# Substitutions in a minibinder against dihydrofolate reductase

The target was dihydrofolate reductase from Lactococcus.

Target sequence: MNKLFIGESLDGYIATLDDSLTWLESVTGDTGYDAFLNEIDIIVMGKRTFEWLSALDKPTLAEWPYQDKQTLVLTHSSSLQGRFAHENIKVFDDISLLKKRDSPTWLVGGGELIRECLKEGVIDELFISIAPVLLGDGIPLFPKGEYRQDFILESVKQSGQFVQMHYIKS

Starting binder: SEEELRELAKRVIEKFVERHREALREVDREAEEAGEGAGDELREEFERRKRELLKRFIEILFMVVVQLIDQ

All structures and binding outcomes here were computed rather than measured.

1. As far as predicted binding went, K55R+I69L was neutral. On the binder's second helix, R55 kept lysine's salt bridge to target D34. L69 still lay against target T49 and W52 but lost R48, an apparently tolerable change. The starting binder remained the working design.

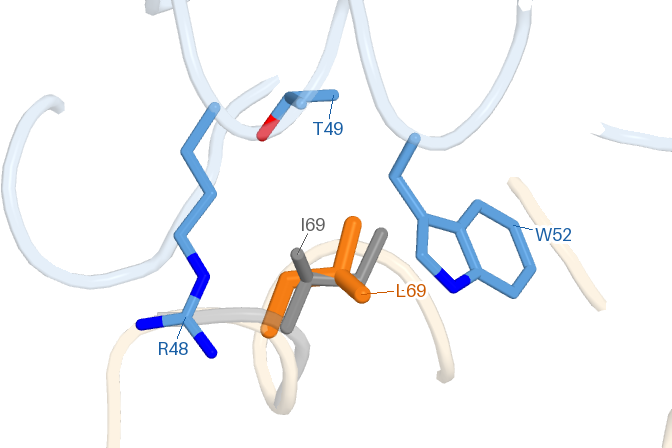
I69L beside target R48, T49 and W52, with the old side chain gray, the new one orange and target residues blue. These views use one predicted model apiece and draw its polar contacts as dashes; the text goes by what most predictions agree on, which may be fewer bonds.

2. Given R11F+F16M+Q67M, the model expected diminished binding. On the first helix, F11 gave up the salt bridge to target D19, while M16 still touched target L21. On the second, M67 reached target I114 and L141 but lost glutamine's hydrogen bonds to the V108 and G111 backbone. Either polar loss could have mattered.

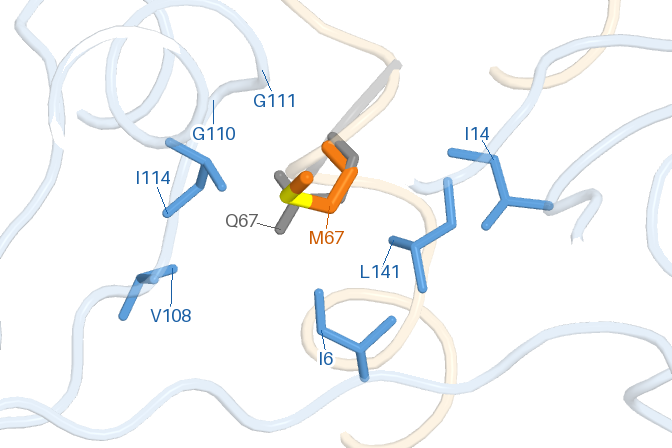
Q67M among target I6, V108, G111, I114 and L141.

3. The L5V+I13M+D70H variant was predicted to bind as well as the working design. V5 settled against target I139, and M13 kept the contact with target W52. In the binder's tail, H70 shed aspartate's hydrogen bonds to the target G111 and E112 backbone, but also its like-charge pairing with E112, so the effects may have cancelled.

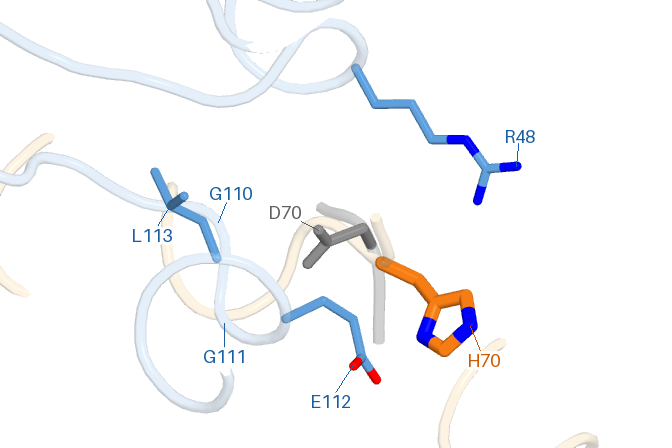
D70H near target R48, G111 and E112.

4. In the model, V12T+V17Y outperformed the working design and replaced it. T12 touched target D19 and L21, as valine had. Y17 left target W52, kept L56, reached T60 and hydrogen-bonded to both the side chain and backbone of D57. Tyrosine plausibly suited this partly greasy, partly polar loop, although the substitutions came together and binder R21 lost its own bonds to target D57 and T60.

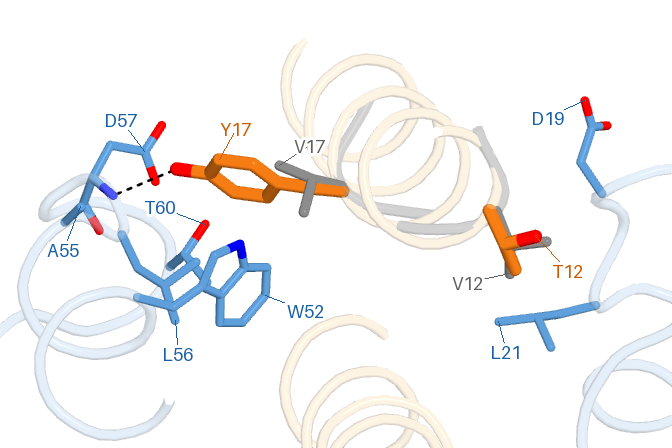
V17Y and V12T with target D19, L21, W52, L56, D57 and T60.

5. With L54W+V66F, predicted affinity probably sank below that of the working design. On the second helix, W54 only grazed target T60, where leucine had rested. F66 added target W52 and L53 to valine's contacts with T49 and V108. The extra contact did not rescue the pair, perhaps because the ring crowded this site.

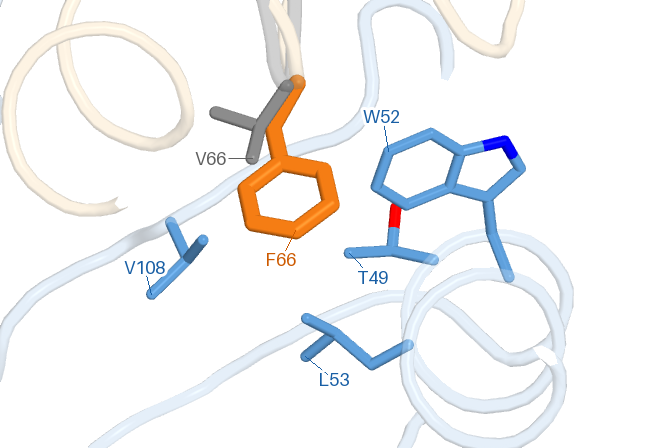
V66F among target T49, W52, L53 and V108.

6. The computed binding verdict for L8R+I69V was worse. R8 formed a salt bridge with target D19 but abandoned leucine's hydrophobic contact with target I139, and binder K15 lost its own bridge to D19. The new charge may simply have displaced an existing one. The shorter V69 no longer reached target T49.

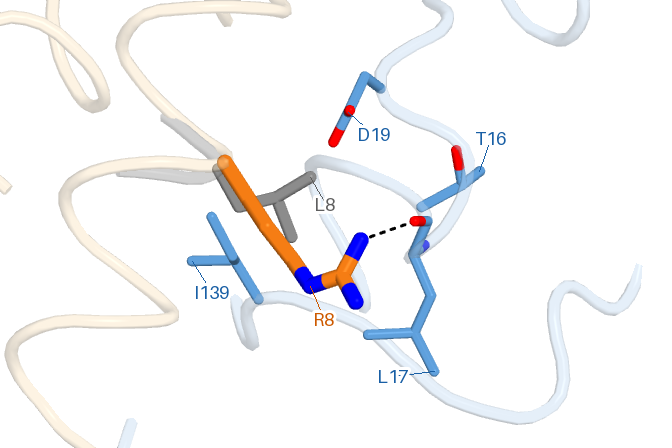
L8R near target T16, L17, D19 and I139.

7. For predicted binding, F57I+Q67E was strongly detrimental. Binder F57 had covered target L56 and T60, whereas isoleucine scarcely reached T60. E67 kept the backbone hydrogen bond to target G111 but, like methionine earlier, lost the one to V108. A charged glutamate cannot donate to a backbone carbonyl as glutamine can, which may explain part of the drop.

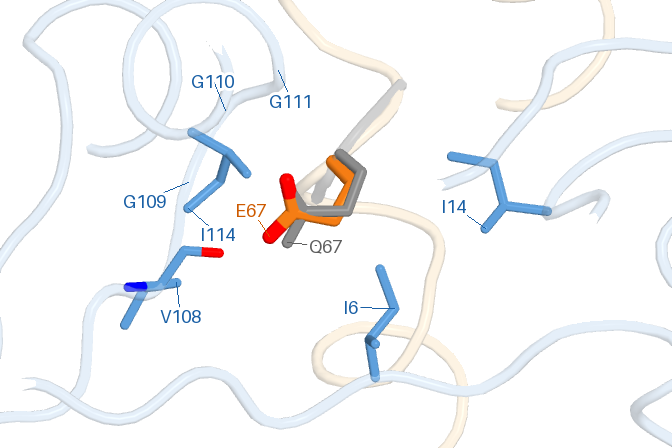
Q67E beside target I6, V108 and G111.

8. With T12N+K15H+R21K, the model expected essentially unaltered binding. N12 traded contact with target L21 for a hydrogen bond to the T16 backbone. H15 replaced the salt bridge to target D19 with a bond to that residue's backbone, and K21, like arginine, only brushed target D57. This side of the first helix seemed to accept different polar arrangements.

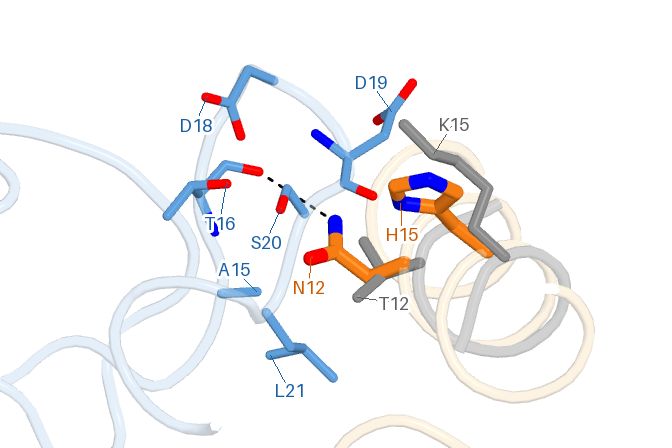
T12N and K15H near target T16, D19, S20 and L21.

9. The L5M+K15L+D70N variant was modelled as an equally good binder. M5 stayed at the fringe near target I139. L15 touched target D19 without a salt bridge, suggesting that lysine's charge was dispensable. N70 hydrogen-bonded to target R48 and E112, as a neutral amide can between opposite charges, but the variant gained nothing overall.

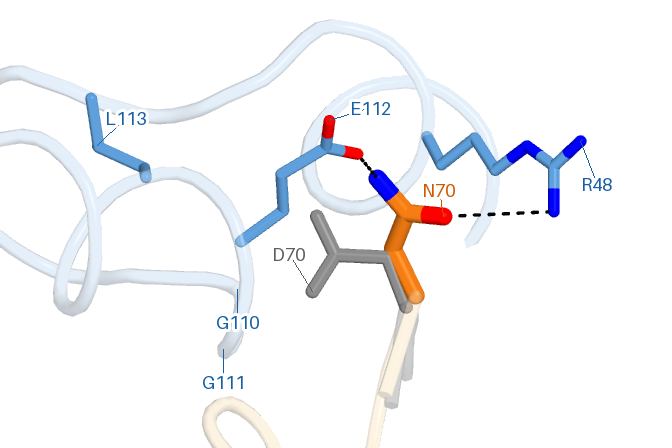
D70N beside target R48, G111 and E112.

10. Y17F+V66I underperformed the working design in the predictions. Lacking the hydroxyl, F17 lost the hydrogen bonds to target D57 and shifted from T60 toward W52. I66 spread onto target W52, L53 and G109. Both enlargements of binder V66 had now accompanied a decline, so crowding was as plausible a cause as the missing hydroxyl.

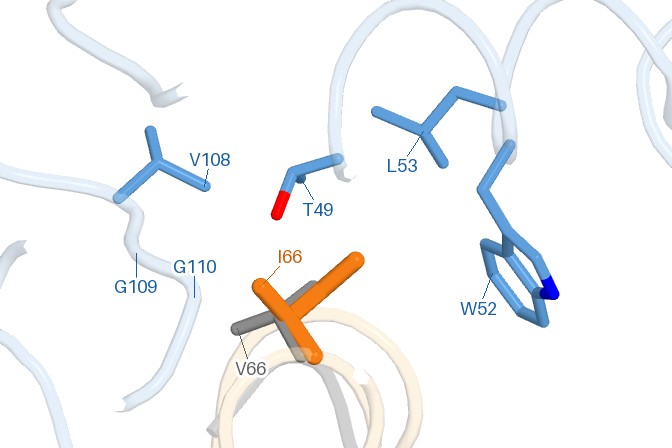
V66I among target T49, W52, L53, V108 and G109.

11. Predicted affinity probably stayed level with K15R+I60M. R15 preserved the salt bridge to target D19, and M60, on the second helix, lay against target L24 and E25 just as isoleucine had. Each substitution kept the chemistry of its position.

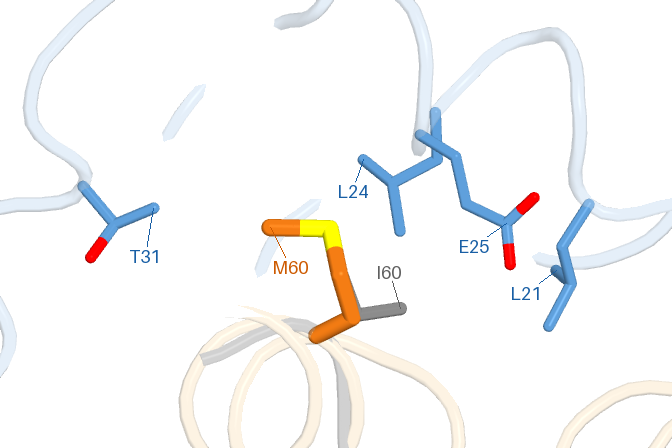
I60M beside target L24 and E25.

12. For K15H+E59D+V64G, the modelled verdict was steady. H15 hydrogen-bonded to target D19 in place of the salt bridge. D59 lost its hydrogen bond to target T31 and sat near another acid, D34 instead of D30. G64 gave up valine's contacts with target G7, I14 and L24. Binder V65 picked up target L21, but the contacts did not really explain why so much loss was tolerated.

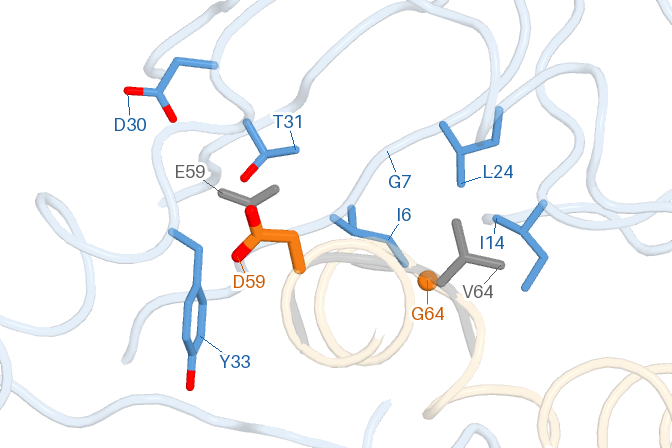
E59D and V64G with target G7, I14, L24, D30 and T31.

13. L5Q+T12V was neutral for computed binding. Q5 leaned on target I139, and the restored V12 touched target D19 and L21 just as threonine had. This suggested that the fourth variant's gain owed more to Y17 than to T12, although L5Q kept it from being a clean comparison.

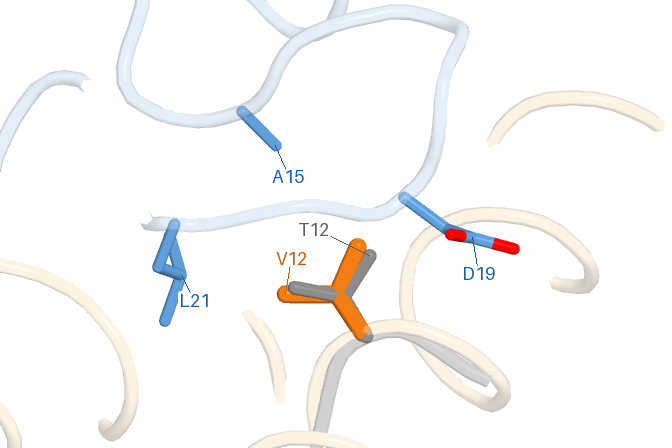
T12V near target A15, D19 and L21.

14. Given E59H+L68Y, the model expected weaker binding. H59 kept the hydrogen bond to target T31 and removed an acid from beside D30. Near the end of the second helix, Y68 hydrogen-bonded to the target I14 backbone and reached L21, but lost I139. Binder R56 also lost its bond to the target V27 backbone, so the larger rings may have disturbed the helix's fit.

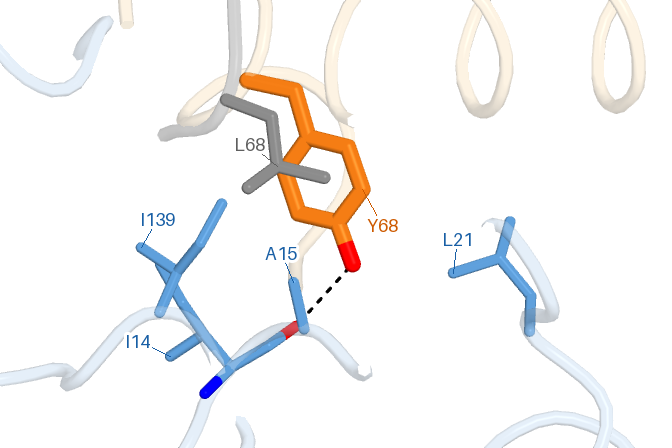
L68Y among target I14, A15, L21 and I139.

15. The R21Q+I58L+F62H variant was predicted to be a better binder and became the working design. Q21 hydrogen-bonded to target D57, which arginine had only skimmed, and L58 added target P65 to its contact with Y33. H62 lost target L53 and V108 but stayed among the aromatic Y33, Y66 and W106, now hydrogen-bonding to Y66. A polar ring plausibly suited that cluster, though no variant separated these substitutions.

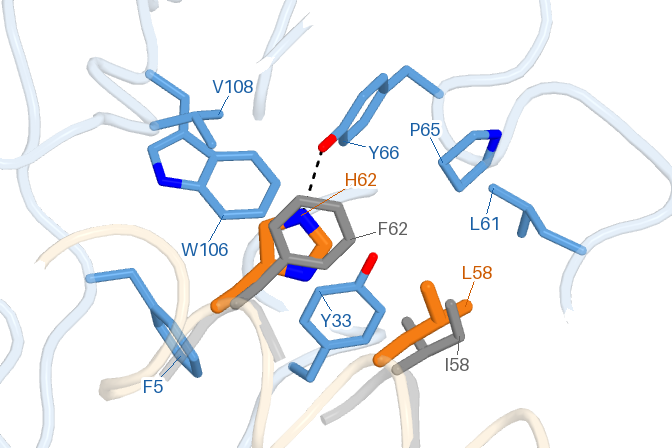
F62H and I58L with target Y33, P65, Y66, W106 and V108.

16. In the model, F57V+L58V+I60E fell far short of the working design. V57 lost target L56 and hardly reached T60, much like isoleucine before it, and V58 lost target P65. E60 swapped hydrophobic contact with target L24 for a like-charge encounter with E25. Lost packing and repulsion could both have contributed.

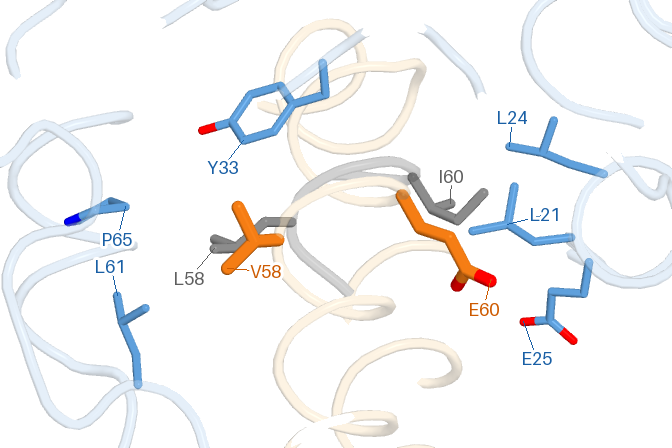
I60E and L58V with target L24, E25, Y33 and P65.

The best design overall carried V12T+V17Y+R21Q+I58L+F62H. It had a confidently modelled interface and was predicted to bind far better than the starting binder.

Final binder: SEEELRELAKRTIEKFYERHQEALREVDREAEEAGEGAGDELREEFERRKRELLKRFLEILHMVVVQLIDQ

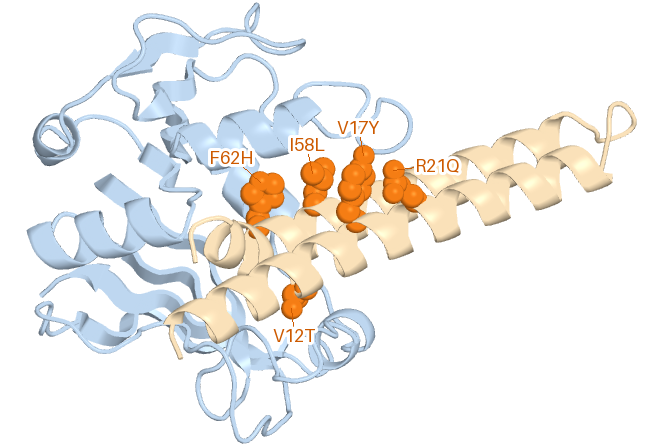
The final complex, with the target pale blue, the binder pale orange and side chains that differ from the start as orange spheres.

Because substitutions always came in groups, what this target wants has to be inferred. On the binder's first helix, the predictions favored tyrosine at 17 and glutamine at 21, both hydrogen-bonding to target D57. They also favored keeping hydrophobic L8 against target I139 and positive R11 beside target D19.

On the binder's second helix, they favored aromatic F57 over target L56 and T60, leucine at 58 beside target Y33 and P65, and histidine at 62 bonding to target Y66. Position 60 suited a hydrophobic residue against target L24, 66 a compact valine, 68 leucine, and 69 isoleucine or leucine. Q67 was best kept for its hydrogen bond to the target backbone. Binder M63 and R56 also bonded to that backbone but were never varied.

Binder positions 5, 12, 15 and 70 tolerated varied side chains. The predictions argued against enlarging 66 or 68, and most strongly against variants that paired a smaller residue at 57 with an acid at 60 or 67.